Scientist: An arginine stands out among the leucines of one helix in our target, a nucleotidyltransferase domain-containing protein from the FCB group of bacteria. The target's sequence is: MTTETNKKTNQTLELVVKTLVRAHPFERIVLFGSHATGHSQWDSDLDLLVVWQTDLPPLERALETRRLLEGIDCPLDIVVYTPAELDYWKEAPSSFASQILAEGTTLYERNSAKNSSAAVDPPG

The starting design, an 80-residue minibinder, is: HLFYDELSKEEQIELVANVTKKFIKEAKEFKKRGVKIKRSDLVSVLAANGISKKQFDDAFNAIEKDLRKKLKKELKELFN

This is the structural model for those sequences.
Amino acid sequence: MTTETNKKTNQTLELVVKTLVRAHPFERIVLFGSHATGHSQWDSDLDLLVVWQTDLPPLERALETRRLLEGIDCPLDIVVYTPAELDYWKEAPSSFASQILAEGTTLYERNSAKNSSAAVDPPG
Amino acid sequence: HLFYDELSKEEQIELVANVTKKFIKEAKEFKKRGVKIKRSDLVSVLAANGISKKQFDDAFNAIEKDLRKKLKKELKELFN
Repeated sequence: MTTETNKKTNQTLELVVKTLVRAHPFERIVLFGSHATGHSQWDSDLDLLVVWQTDLPPLERALETRRLLEGIDCPLDIVVYTPAELDYWKEAPSSFASQILAEGTTLYERNSAKNSSAAVDPPG
Repeated sequence: HLFYDELSKEEQIELVANVTKKFIKEAKEFKKRGVKIKRSDLVSVLAANGISKKQFDDAFNAIEKDLRKKLKKELKELFN
């Protein structure tokens, strides 16, 4: 991946995060997988974990998150866990969730100091 | 419920086959309604079942030959 491609990818990720968080109260968005390591075995170069409190079944979560990103020309693999599912799966040392959290880069976290300057007013 | 790595190889293969069959059945209903189905939708469903892309690839390739060919063809048709 070239330096110019990395800049375009980062700009696309910023747009993706912005688009997602405007639509639903997602708790966290994490970049992982082949883009983080530079290798891909699937059609998408970008892998995102989205943490979302929802009653939707898994397939419908995938369809909704992909619908939100329809206007963005970027092939994406999006993994959606509820907070409870993430808490459950992360306890297995070799699970997919624990690997994502160990190897991934957090792009957004709701009510996180990382998303706000420490000099900004604390949340409520 | 057991985490994926706690399953035997035989149980892992069976789980992946069953999740794939369920995904195909459900996705076909959405496709009939005009919804485009993509490989990324399968990734998301696998993850909700505690299965990574790599775990899926390894177990799917170990499914019995005739069933594997059938599922692979059905997935190709879904993603078209």

How does it meet that arginine?

Colleague: That is target R66, which forms a salt bridge with binder D41. Nearby, binder F23, F30, V35 and V45 cover a hydrophobic patch made of target P58, L59 and L63. The binder's second helix also runs along the target strand from D77 to Y81, and its N-terminal loop reaches target Y88 and W89. These structures, like every change in binding we discuss, come from computation and not from experiment.

Scientist: What does the first step, I37K/V43P, do to the binder?

Colleague: It is predicted to diminish binding greatly. Binder I37, in a loop, only grazes target L63 and R66, while V43, in the second helix, rests against target W42. The variant cannot be placed reliably, so its contacts are unknown. Proline lacks the backbone hydrogen that a helix relies on and may distort this one, though the lysine could share the blame.

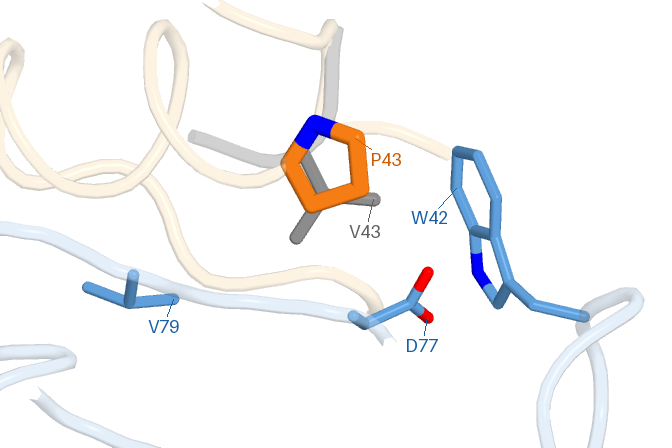
V43P near target W42, D77 and V79, laid onto the earlier design's pose, with the old side chain gray, the new one orange and target residues blue. Each close-up shows one of several predicted models, with close polar atoms joined by dashes; the discussion ignores those that don't recur across predictions.

Scientist: Back on the starting design, how does F23Q/D41R fare?

Colleague: Computed binding goes far down, again without a dependable pose. Binder F23, in the first helix, covers target L59, and D41 pairs with target R66. Glutamine is a polar partner for a leucine, and arginine would face a like charge. Either mismatch could account for the loss.

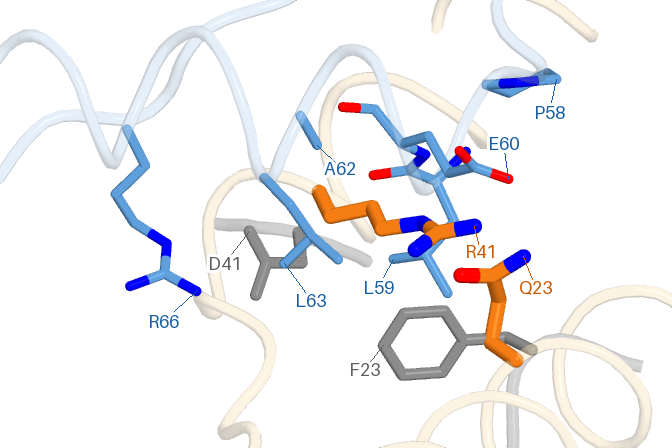
F23Q/D41R laid onto the earlier design's pose, near target L59, L63 and R66.

Scientist: And I51V/F56L?

Colleague: By the score it is about level, so the starting design stays. Binder I51, in a loop, brushes target F96, and F56, in the third helix, lies against target W42. Neither smaller replacement holds a consistent contact, which suggests those interactions contribute little.

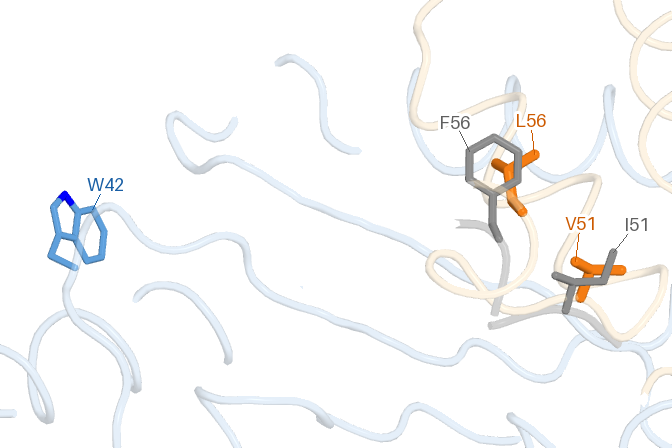
I51V/F56L, shown with target W42.

Scientist: What comes of R39S/I51M?

Colleague: Predicted binding hardly moves, and the pair is not kept. Serine at the start of the binder's second helix gives up R39's contact with target W42, while M51 skims target F96 as isoleucine does. This contact with W42 also looks dispensable.

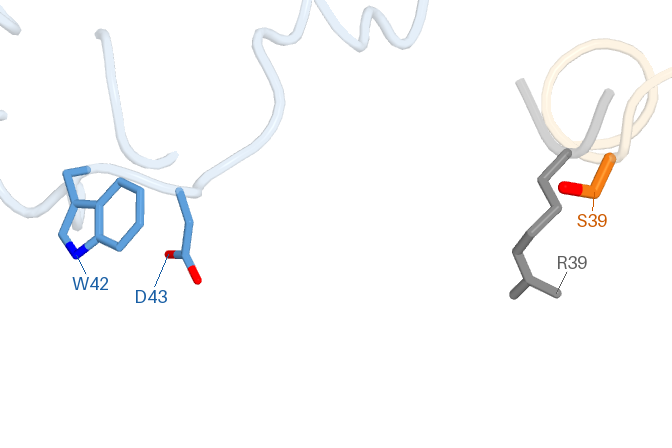
R39S beside target W42 and D43.

Scientist: What about K38E/A47G?

Colleague: That is predicted to boost binding, and it becomes the best design so far. Binder loop residue 38 lies against target R66 either way, but glutamate replaces a like charge with an opposite one. In the second helix, G47 keeps the backbone hydrogen bond to target Y81 while losing alanine's packing against V79, Y81 and F96. Binder F3 and S40 also stop packing against target E91 and D77, respectively. A better charge match or relief of crowding could explain the gain, but the step doesn't separate them.

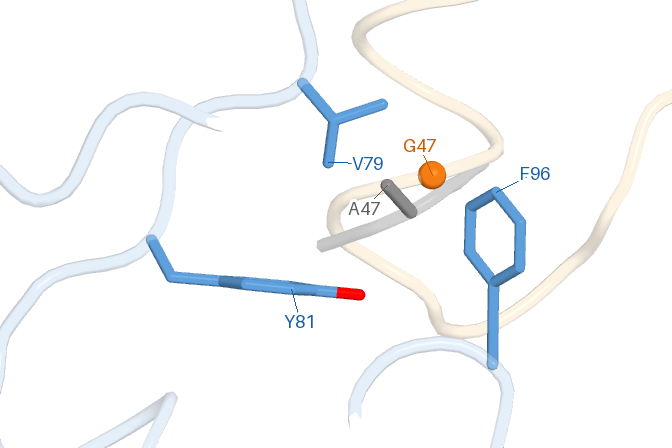
A47G with target V79, Y81 and F96.

Scientist: With those carried forward, what does F3P/E11Q do?

Colleague: Computed binding goes up, and both mutations join the best design so far. In the binder's N-terminal loop, F3 touches target Y88, W89 and A92, whereas P3 sits against W89 and S95. Binder E6 also gains a hydrogen bond to target S94. Proline suits a tryptophan's flat face and may steady the loop. Position 11, in the first helix, has no lasting target contact before or after, though an indirect contribution is possible.

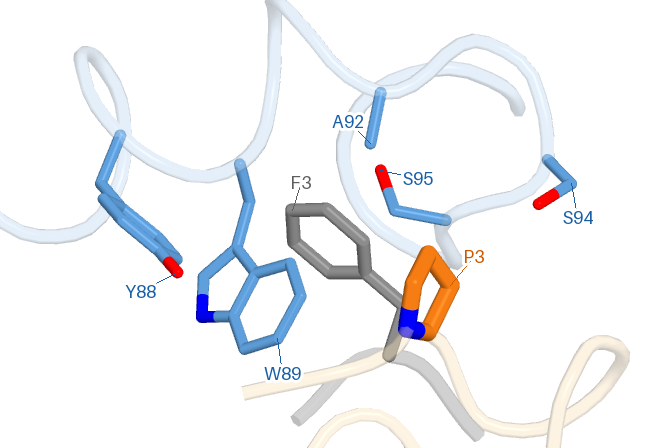
F3P among target Y88, W89, A92, S94 and S95.

Scientist: How does F30S/G47A compare with that design?

Colleague: It is far inferior by the score. Binder F30, in the first helix, spreads across target L59, E60 and L63, which serine scarcely reaches. A47 regains packing against target V79 and F96, and salt bridges appear from binder R33 to target E60 and from binder E38 to target R66. Losing the aromatic cover is a plausible cause, but restoring alanine may also undo part of the earlier gain.

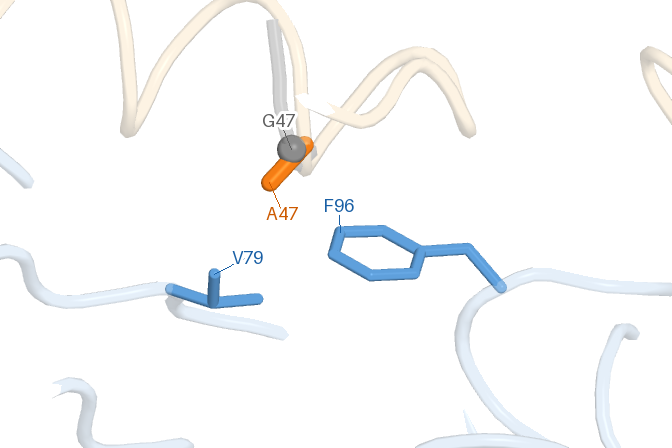
G47A next to target V79 and F96.

Scientist: What happens with P3M/D41E?

Colleague: Predicted binding goes down. Binder M3 keeps proline's partners and adds target A92. E41 retains the salt bridge to target R66 and also presses against L59, A62 and L63, while binder E38 bridges to R66 too. However, binder E6 loses its hydrogen bond to target S94. The loop may be looser without proline, or the longer acid may sit poorly among hydrophobic side chains.

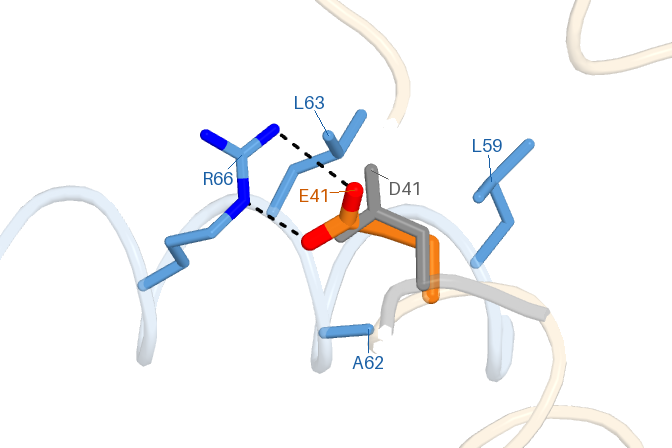
D41E with target L59, A62, L63 and R66.

Scientist: And P3D/S44D?

Colleague: That pair is predicted to diminish binding sharply, and no trustworthy pose emerges. In the best design so far, binder P3 meets target W89 and S95, while S44, in the second helix, touches target A62 and hydrogen bonds to the backbone of I78. Aspartate is costly to strip of water, so either site may be a poor home for its charge.

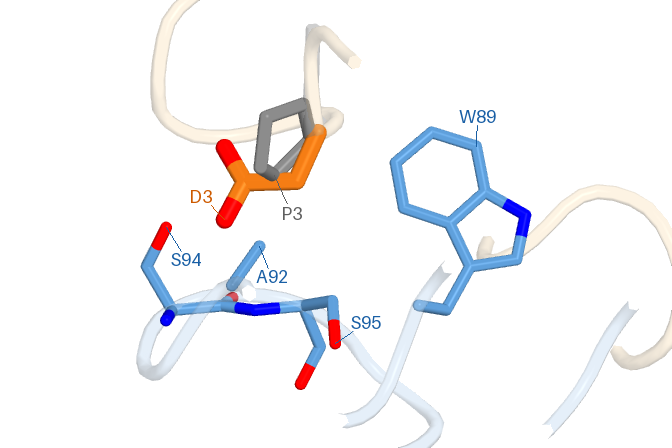
P3D laid onto the earlier design's pose, near target W89, A92, S94 and S95.

Scientist: Where does S40P/K53R land?

Colleague: About even by the score, so it isn't adopted. Binder residue 40 makes only glancing contact with target L76 and D77 in either form. It lies in the second helix's first turn, where proline is usually easier to accommodate. In the third helix, K53 forms salt bridges with target D47 and D77, whereas R53 keeps only D77. A new bridge from binder E38 to target R66 may compensate.

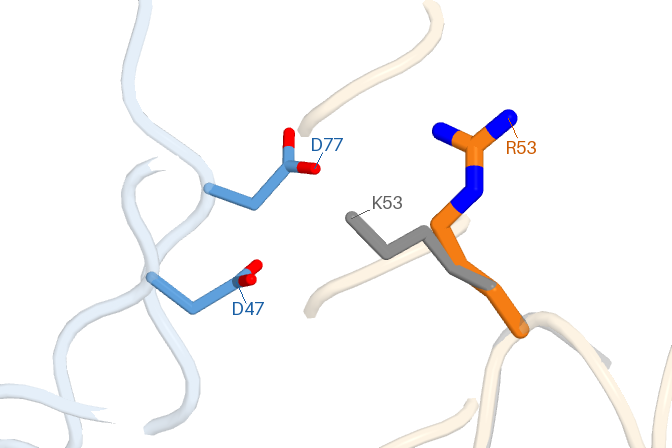
K53R facing target D47 and D77.

Scientist: What is the effect of S44A/Q55S?

Colleague: Computed binding is essentially unchanged, and the best design so far stands. Binder A44 still touches target A62 but loses the hydrogen bond to I78. Position 55, in the third helix, has no stable target contact either way. Elsewhere, binder D5 gains a hydrogen bond to target Q99, and binder L42 and V43 settle against target W42. The serine's bond seems either modest in value or replaceable.

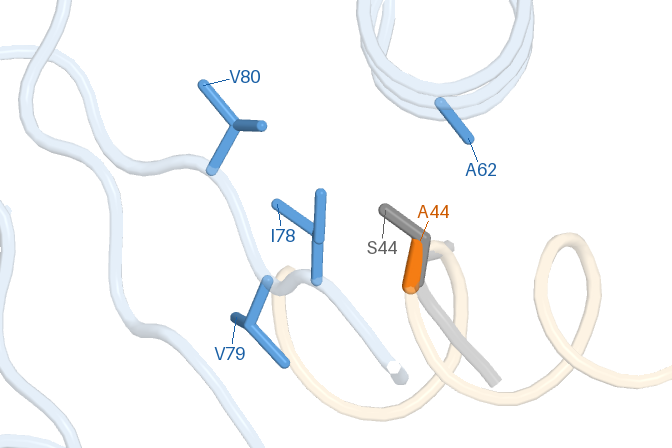
S44A with target A62, I78, V79 and V80.

Scientist: How about V43K/G47W?

Colleague: It is inferior by the score. Binder V43 at this stage lies against target D77, and lysine adds a salt bridge there plus contact with W42. W47 keeps the backbone bond to target Y81 and reaches F32, D47, D77, I78, V79 and F96. Yet binder F30 comes off target L59, E6 loses target S94, and P3 shifts from target S95 to A92. The added bulk may push the binder out of its seat.

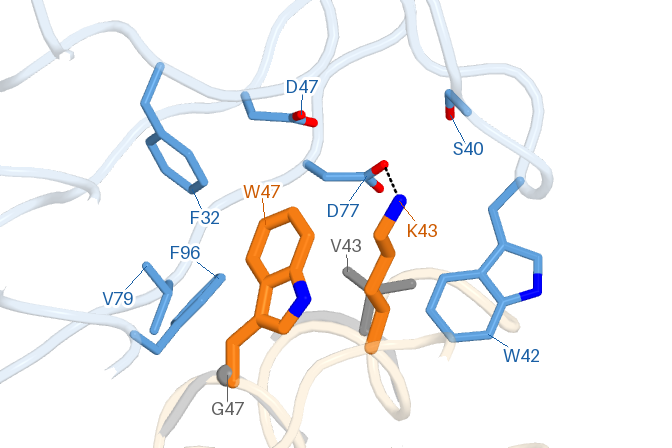
V43K/G47W among target F32, W42, D47, D77, V79 and F96.

Scientist: What does A27M/G50D give?

Colleague: Modelled binding goes down. In the binder's first helix, M27 turns alanine's light touch on target L59 into fuller packing. Loop residue G50 only skims target Y81 and F96, whereas D50 hydrogen bonds to Y81 and the backbone of F96 and A97, and lies against W89, S95 and F96. Contacts with target W42 grow, but binder V35 leaves target L63 and V45 leaves target P58. Those losses, or the partial burial of a charge, may outweigh the additions.

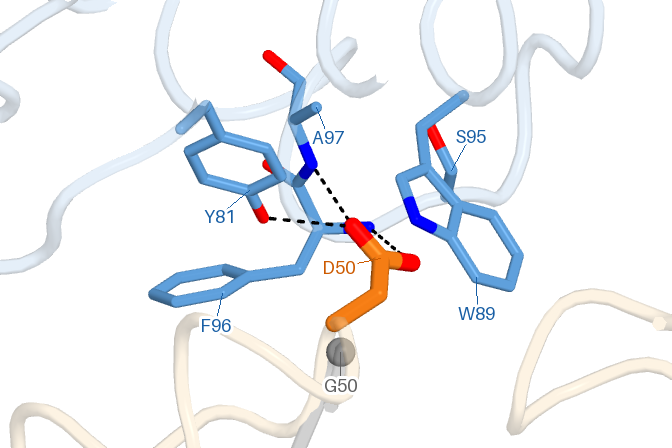
G50D with target Y81, W89, S95, F96 and A97.

Scientist: And L2Y/S52H?

Colleague: Predicted binding holds steady, and neither is retained. Both are binder loop positions, and each keeps its contact: residue 2 grazes target W89, and residue 52 rests on target F96. Binder V43 picks up target W42, but the new rings seem to find little extra to grip.

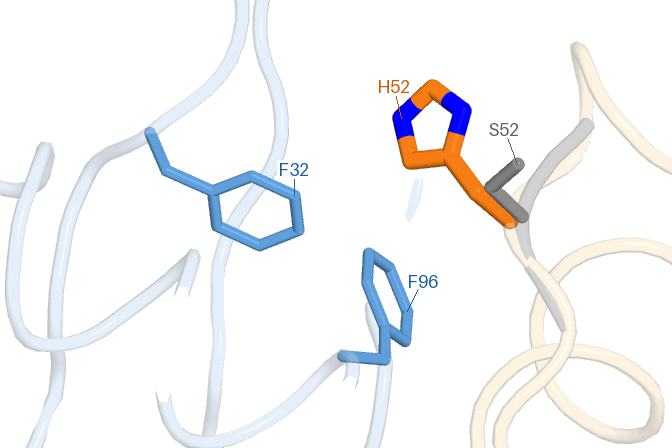
S52H near target F32 and F96.

Scientist: How does V45I/A48P turn out?

Colleague: It is predicted to diminish binding by a wide margin. Both lie in the binder's second helix. I45 keeps valine's contacts with target P58 and L59. P48 keeps alanine's contact with P58, adding target E85 and a backbone hydrogen bond to W89. Binder E38 gains a bridge to target R66, but P3 trades target W89 and S95 for A92, and E6 loses target S94. Proline may deform the helix and shift the binder, although the larger isoleucine could contribute.

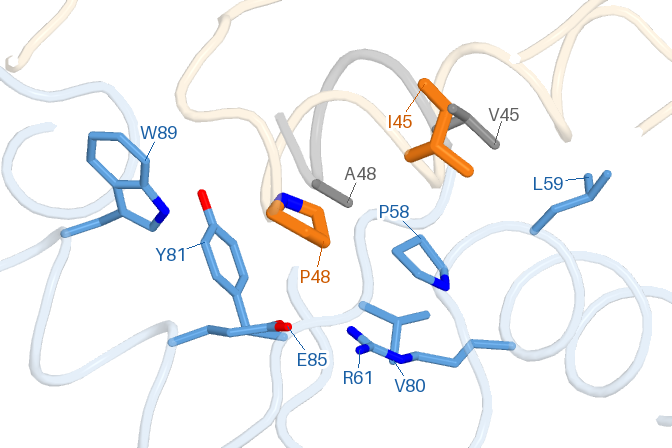
V45I/A48P with target P58, L59, E85 and W89.

Scientist: What about E38D/S44N?

Colleague: The score puts it on a par with the best design so far, which stays. Binder D38 preserves both the negative charge and the contact with target R66. N44 keeps serine's interactions, adding packing against target I78 and a hydrogen bond to the backbone of V80. The contacts don't explain why these additions bring no gain.

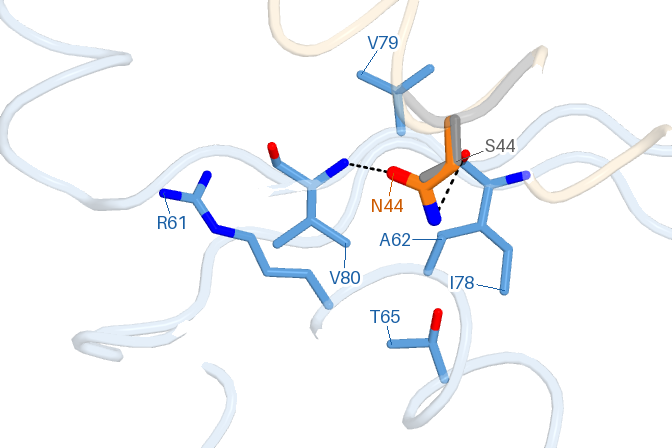
S44N beside target A62, I78, V79 and V80.

Scientist: Which design is best overall?

Colleague: The one carrying F3P/E11Q/K38E/A47G. It is far superior to the start by the score, and its interface is predicted with confidence. Its sequence is: HLPYDELSKEQQIELVANVTKKFIKEAKEFKKRGVKIERSDLVSVLGANGISKKQFDDAFNAIEKDLRKKLKKELKELFN

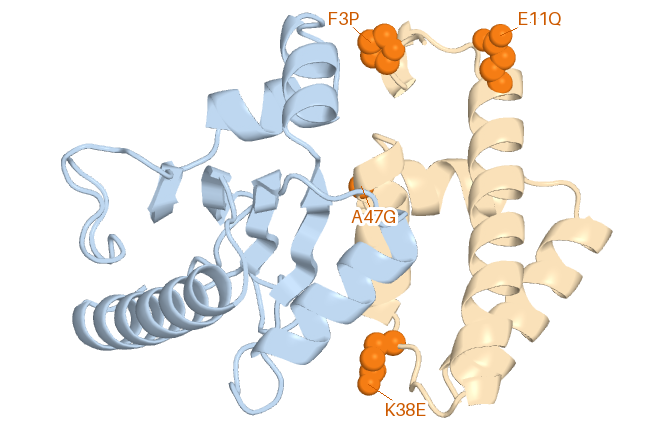
The whole final complex, with the target pale blue, the binder pale orange and the side chains that differ from the start as orange spheres.

Scientist: So what does this target want from a binder?

Colleague: The predictions favor hydrophobic cover over target P58, L59 and L63, supplied by binder F23, F30, V35, V45 and A48. Around target R66 they favor acids, with aspartate at binder position 41 and either acid at 38, while a positive side chain at 53 suits target D77. Along the target strand, they favor glycine at binder position 47 and a compact, uncharged residue at 44, where serine, alanine and asparagine all serve. Against target W89 they favor proline at binder position 3, with E6 bonding to target S94.

Because the mutations come in pairs, each preference is an inference. With that caution, the predictions argue against polar replacements for binder F23 and F30, a positive charge at 41, aspartate at 3, 44 or 50, bulk at 47, and proline beyond the first turn of the second helix. They favor keeping the hydrophobic patch covered and the N-terminal loop seated over adding contacts that disturb either.